Designing a minibinder against a YbhB/YbcL family Raf kinase inhibitor-like protein

The surface that the binder covers on this YbhB/YbcL family Raf kinase inhibitor-like protein is made mostly of loops, where charged side chains and exposed backbone lie among a few hydrophobic residues.

Target sequence: MRSRRHYLALAGSVALAGCGFTVESSTETSGSTPDGETPGEGVPTARENEGATTTAASDGRLAFSTSAFEDGGTIPTEYTGAGADRSPPLSVGSVPEAAETLALVVDDPDANGYVHWLLWNVPASVDGIAADLPQTETLPDLDGARQGTNDFGELGYRGPLPPADDGPHTYRFTMSTVSTTLDLEAGASRGALADALEGTTADTDRITGEFER

Starting design, a helical minibinder of 75 residues: MKKSMDDYSEEEKKKLTKEGDKFVEENKEELLKMSDKELDKILKEKNKQNPDEALYKMFYHAYVMMKYFDLKKAQ

The target loops include G81 to D85, D151 to E154 and the stretch from R158 to D166, with N112, Y114 and R213 also at the site and L8 contributing from near the N-terminus. Every structure here is computed, and every verdict on binding is drawn from those models rather than from measurement. Each mutant is made from and compared with the baseline, meaning the best design so far, and a replacement is kept only if it improves the prediction.

1. Problem: What does K44N do to the interaction with the target? Solution: Nothing notable; the predicted interaction holds. Binder K44, in helix 2, only grazes target D165, and asparagine does the same. As the binder resettles, its K57 gains a salt bridge to target D166, while its M58 and F69 lose contact with target N112 and R213, respectively. The starting design remains the baseline.

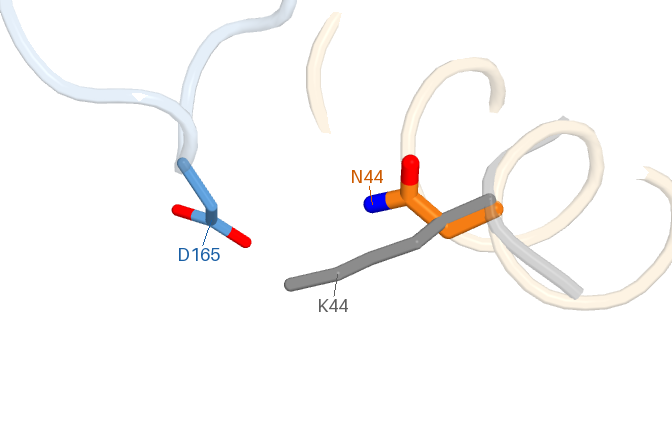
K44N beside target D165, with the old side chain in gray, the new one in orange and target residues in blue. Dashes in these pictures mark polar contacts in a single prediction; the text counts only contacts that most of the models share.

2. Problem: Does M34E favor binding or disfavor it? Solution: It strongly disfavors predicted binding. Binder M34, in a loop, rests against target L8, whereas the mutant cannot be placed reliably on the target. A charged carboxylate is probably a poor partner for leucine, though there is no dependable structure to confirm this.

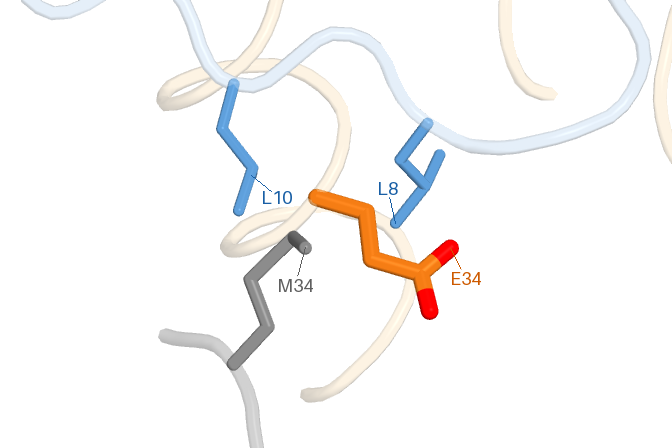
M34E overlaid on the earlier design's pose, with target L8 and L10.

3. Problem: For binding to the target, is D36N an upgrade or a downgrade? Solution: A large predicted downgrade. Binder D36, in helix 2, forms a salt bridge with target R213. Asparagine has nearly the same shape but offers only a hydrogen bond, which suggests that the negative charge is what matters. A new backbone hydrogen bond between binder M5 and target N112 does not compensate.

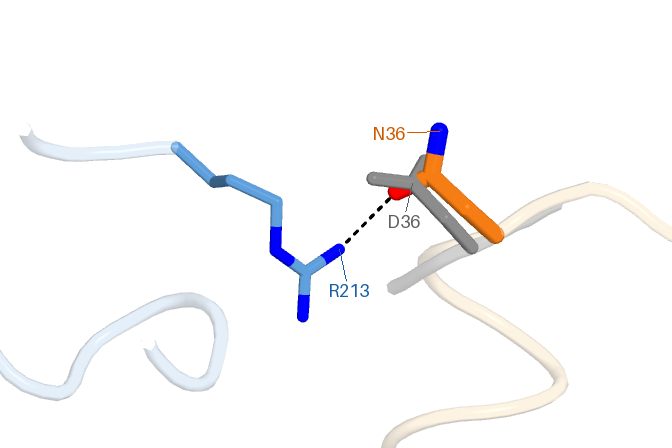
D36N beside target R213.

4. Problem: If the binder carried D70P, would its binding get stronger? Solution: No, it is predicted to weaken sharply. Binder D70, in helix 3, pairs with target R158, although it also lies near the like-charged target E154. The mutant has no trustworthy bound arrangement. Proline removes the charge and tends to disrupt helices, and either effect could be responsible.

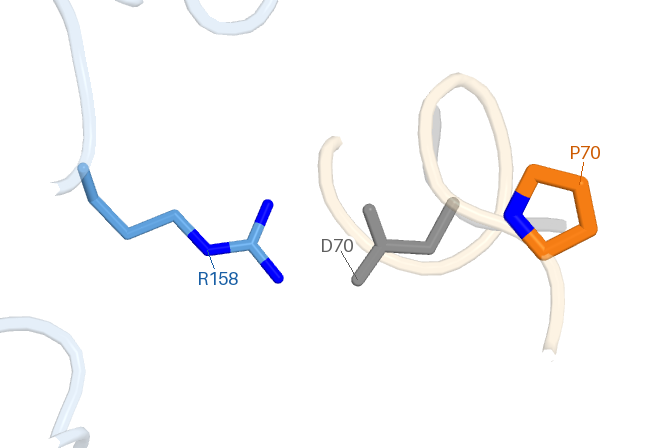
D70P overlaid on the earlier design's pose, with target R158.

5. Problem: Is the binder worse than the baseline after K2G? Solution: No, it is expected to bind about the same. Binder K2, in the N-terminal loop, lies against target N112 and hydrogen-bonds to it, while glycine makes no lasting contact. Elsewhere, binder K44 gains a salt bridge to target D165 and binder F69 leaves target R213. The K2 contacts appear dispensable.

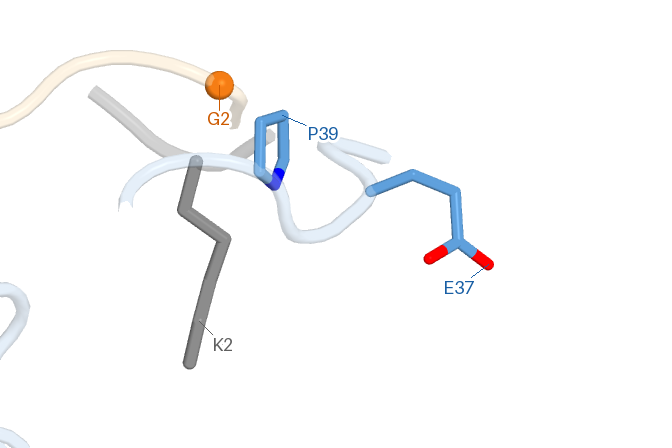
K2G with target E37 and P39.

6. Problem: How does K22L look for binding? Solution: Unremarkable, with predicted binding essentially unchanged. Binder K22, in helix 1, just brushes target H6, and leucine finds no consistent partner. There seems to be little at this position to lose.

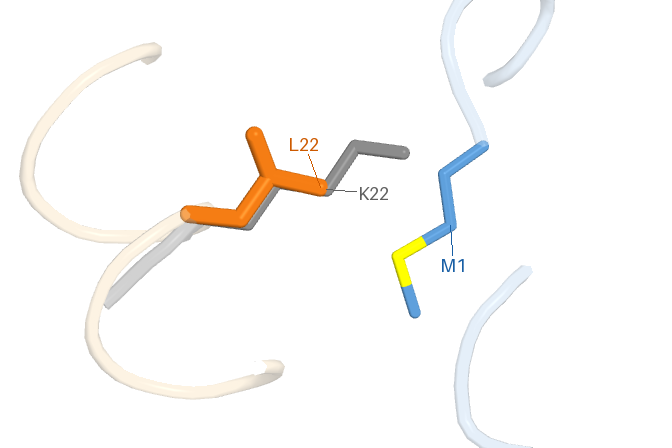
K22L with target M1.

7. Problem: What does K73L do to the interaction with the target? Solution: It greatly loosens the modelled interaction. Binder K73, in helix 3, donates hydrogen bonds to the backbone of target G81 and G83, despite the nearby positive charge of target R158. A leucine side chain cannot make these bonds, which may explain why the mutant's placement becomes uncertain.

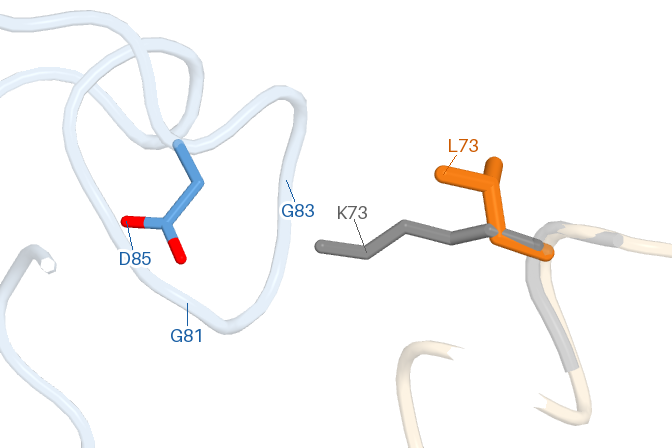
K73L overlaid on the earlier design's pose, with target G81, G83 and D85.

8. Problem: Does F69N favor binding or disfavor it? Solution: It heavily disfavors computed binding. Binder F69, in helix 3, nestles against target A82, L161 and R213. Asparagine trades that packing for a hydrogen bond to the backbone of target G81, apparently a poor return for the loss of a broad nonpolar ring.

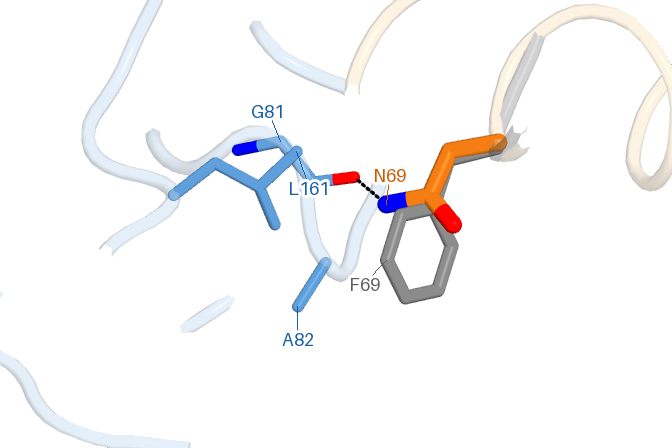
F69N with target G81, A82 and L161.

9. Problem: Is the I42V mutant an upgrade or a downgrade for binding? Solution: Neither; the prediction is a sideways move. Binder I42, in helix 2, skims target L8 and L10, and the shorter valine keeps no regular contact. Binder K44 picks up a salt bridge to target D165, while binder F69 parts from target R213. Trimming so marginal a contact seems to cost little.

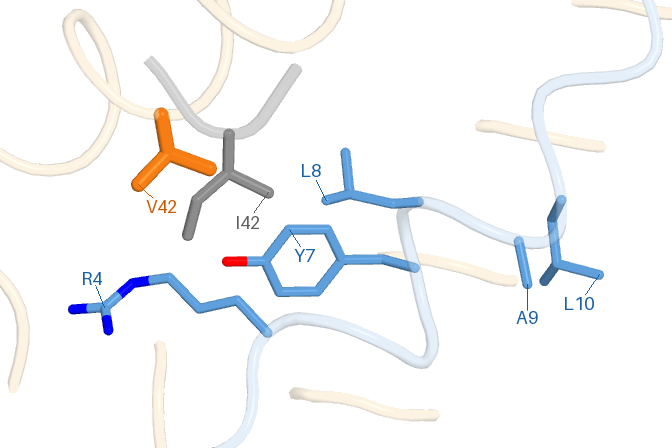
I42V with target R4 and Y7 to L10.

10. Problem: Would binding get stronger if the binder carried F69S? Solution: No, it is expected to become much weaker. Like asparagine, serine hydrogen-bonds to the backbone of target G81 but gives up the ring's contacts with target A82, L161 and R213. Both polar replacements point to a need for hydrophobic bulk at this helix 3 position.

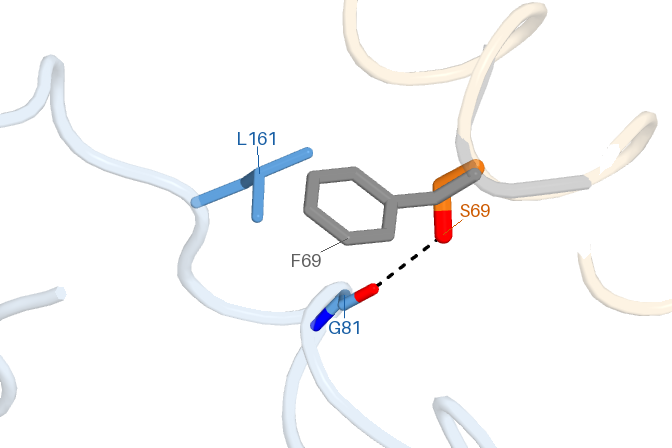
F69S with target G81 and L161.

11. Problem: Does K73R leave the binder worse than the baseline? Solution: No, it is predicted to bind better. Arginine keeps the hydrogen bonds from helix 3 to the backbone of target G81 and G83 and adds a salt bridge to target D85, although target R158 is still close. Its longer reach and broad guanidinium group probably let it serve backbone and carboxylate together. Binder I42 also meets target F21, and binder F69 exchanges target R213 for G81. K73R joins the baseline.

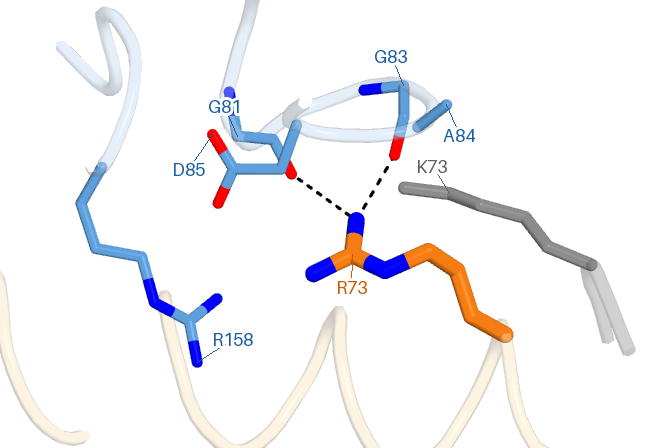
K73R with target G81, G83, A84, D85 and R158.

12. Problem: How does F59K look for binding? Solution: Promising: predicted binding improves. In the baseline, binder F59 in helix 3 leans on target F152. Lysine instead hydrogen-bonds to the backbone of target D151, and its charge may suit this acidic loop. The binder also moves, bringing its D40 against target P163 and its I42 away from target F21, so the new bond may not be the whole explanation. The baseline now carries F59K/K73R.

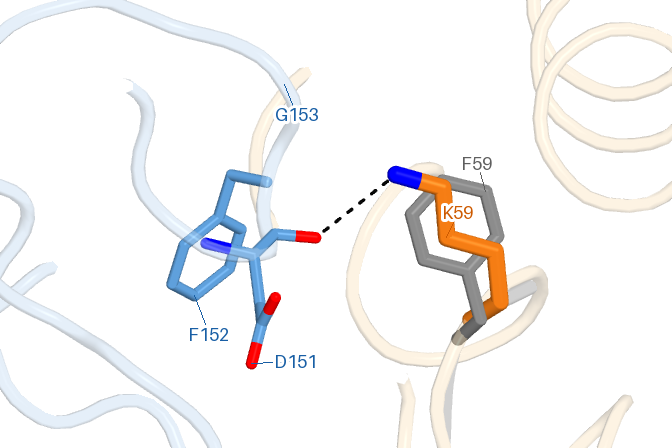
F59K with target D151, F152 and G153.

13. Problem: What does S4K do to the interaction with the target? Solution: It loosens the predicted interaction. Binder S4, in the N-terminal loop, makes only glancing contact with target N112, as does the lysine. The binder sits differently, but the contacts do not explain the decline.

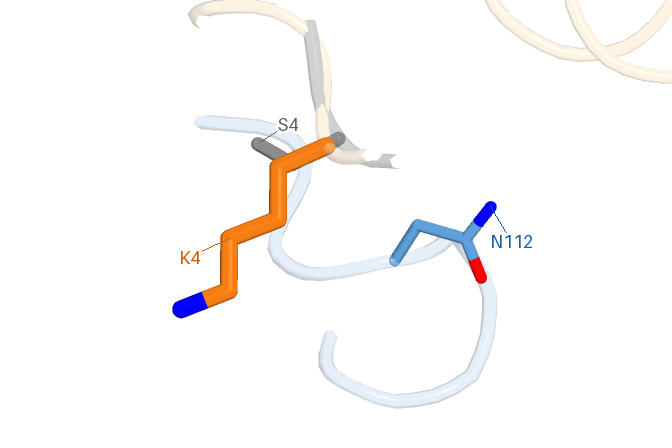
S4K beside target N112.

14. Problem: Does D40L favor binding or disfavor it? Solution: It strongly disfavors modelled binding. Binder D40, in helix 2, lies against target P163 and A164, hydrogen-bonds to the A164 backbone and forms a salt bridge with target R213. Leucine fits against target P163, A164 and D165 but makes neither polar link, and binder K44 loses its own bond to the A164 backbone. Packing alone seems unable to replace this network.

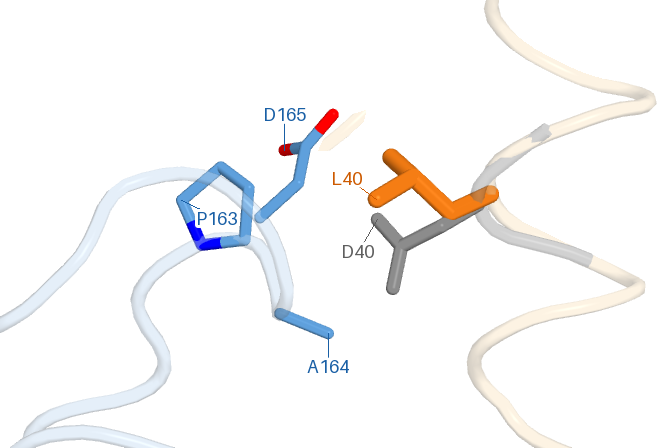
D40L with target P163, A164 and D165.

15. Problem: For binding, is K57R an upgrade or a downgrade? Solution: Neither; computed binding stays about level. Binder K57, in helix 3, has a salt bridge to target D166 in the baseline, whereas arginine holds no stable contact. That bridge appears to contribute little, and the swap that helps at binder position 73 brings no benefit here.

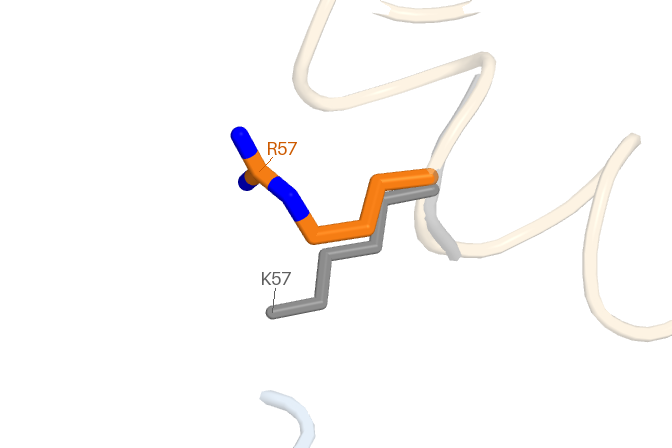
K57R, with no target residue near enough to be drawn.

16. Problem: If the binder carried D6F, would its binding get stronger? Solution: No, it is predicted to weaken instead. Binder D6, in the N-terminal loop, sits near the like-charged target D151. Phenylalanine removes that pairing and lies against target R190, while binder F69 regains target R213. These changes look helpful, so the contacts leave the loss unexplained.

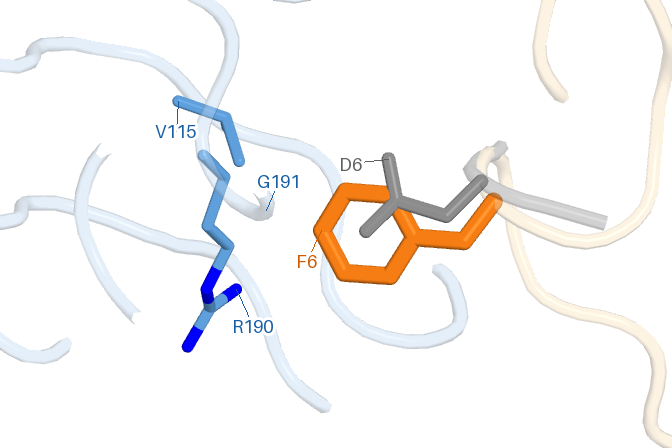
D6F with target V115, R190 and G191.

17. Problem: Is the N50R mutant a worse binder than the baseline? Solution: No, its predicted binding is about the same. Neither asparagine nor arginine at this binder loop position engages the target consistently, so the added charge presumably has nothing to act on.

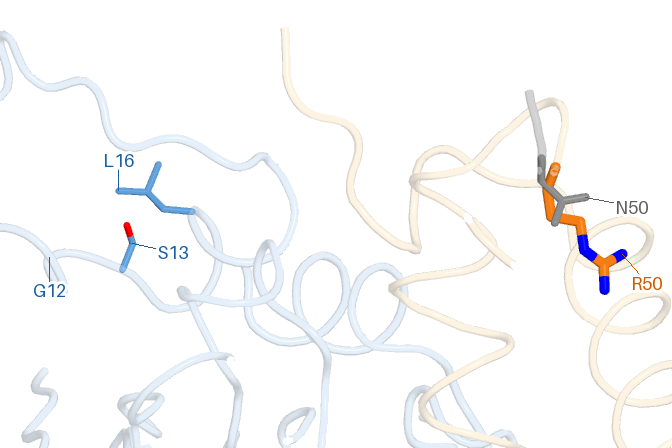
N50R with target G12, S13 and L16.

18. Problem: How does H61F look for binding? Solution: Unremarkable, with little change expected. Binder H61, in helix 3, scarcely reaches target P163, while phenylalanine settles against it. However, binder D40 loses its contact with P163, and binder K44 loses its hydrogen bond to the backbone of target A164. The gain and losses may cancel, and the baseline stands.

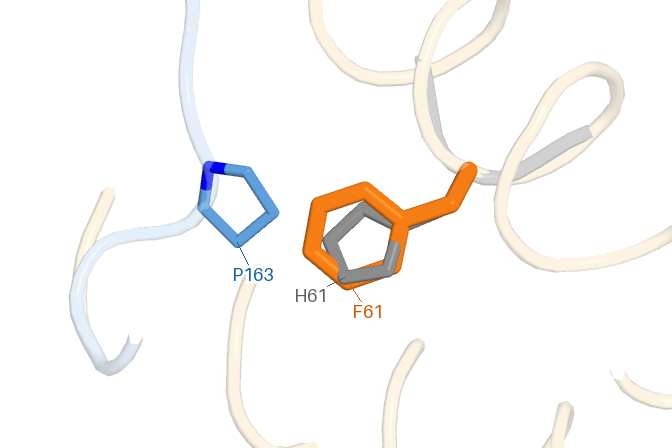
H61F beside target P163.

The best design overall carries F59K/K73R. It is predicted to bind far better than the starting design, and its interface is modelled with confidence.

Final sequence: MKKSMDDYSEEEKKKLTKEGDKFVEENKEELLKMSDKELDKILKEKNKQNPDEALYKMKYHAYVMMKYFDLKRAQ

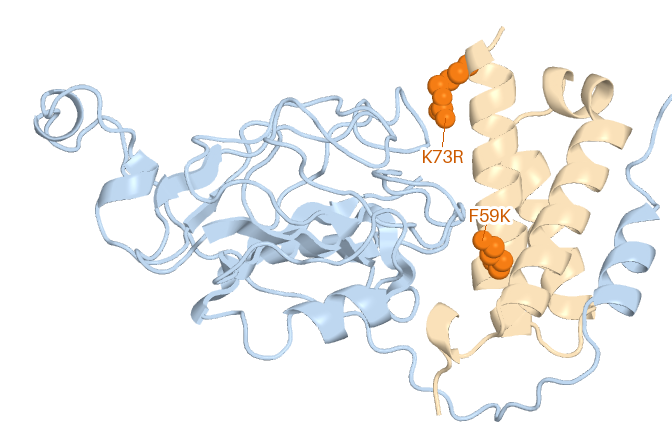
The whole final complex, with the target in pale blue, the binder in pale orange and the F59K/K73R side chains as orange spheres.

The predictions favor an interface carried by binder helices 2 and 3. In helix 2, they favor acidic side chains at positions 36 and 40, facing target R213. In helix 3, they favor a large hydrophobic residue at 69 against target A82 and L161, arginine at 73 to reach both target D85 and the backbone of G81 and G83, and lysine over phenylalanine at 59, beside the backbone of target D151. Binder D70, opposite target R158, is worth keeping, although proline alone cannot separate the role of its charge from that of the helix. Binder M34 is also best retained, probably for its nonpolar character. Binder M5, M58, A62, M65 and M66 supply further packing, but their importance is untested.

The predictions argue against neutralizing binder positions 36 or 40, placing small polar residues at 69, or introducing leucine at 73, proline at 70 or glutamate at 34. They also disfavor S4K and D6F, for unclear reasons, and are largely indifferent to the replacements tried at 2, 22, 42, 44, 50, 57 and 61. Overall, they favor keeping the hydrophobic contact at 69 and matching the target's charges and exposed loop backbone with polar side chains, rather than adding hydrophobic bulk elsewhere.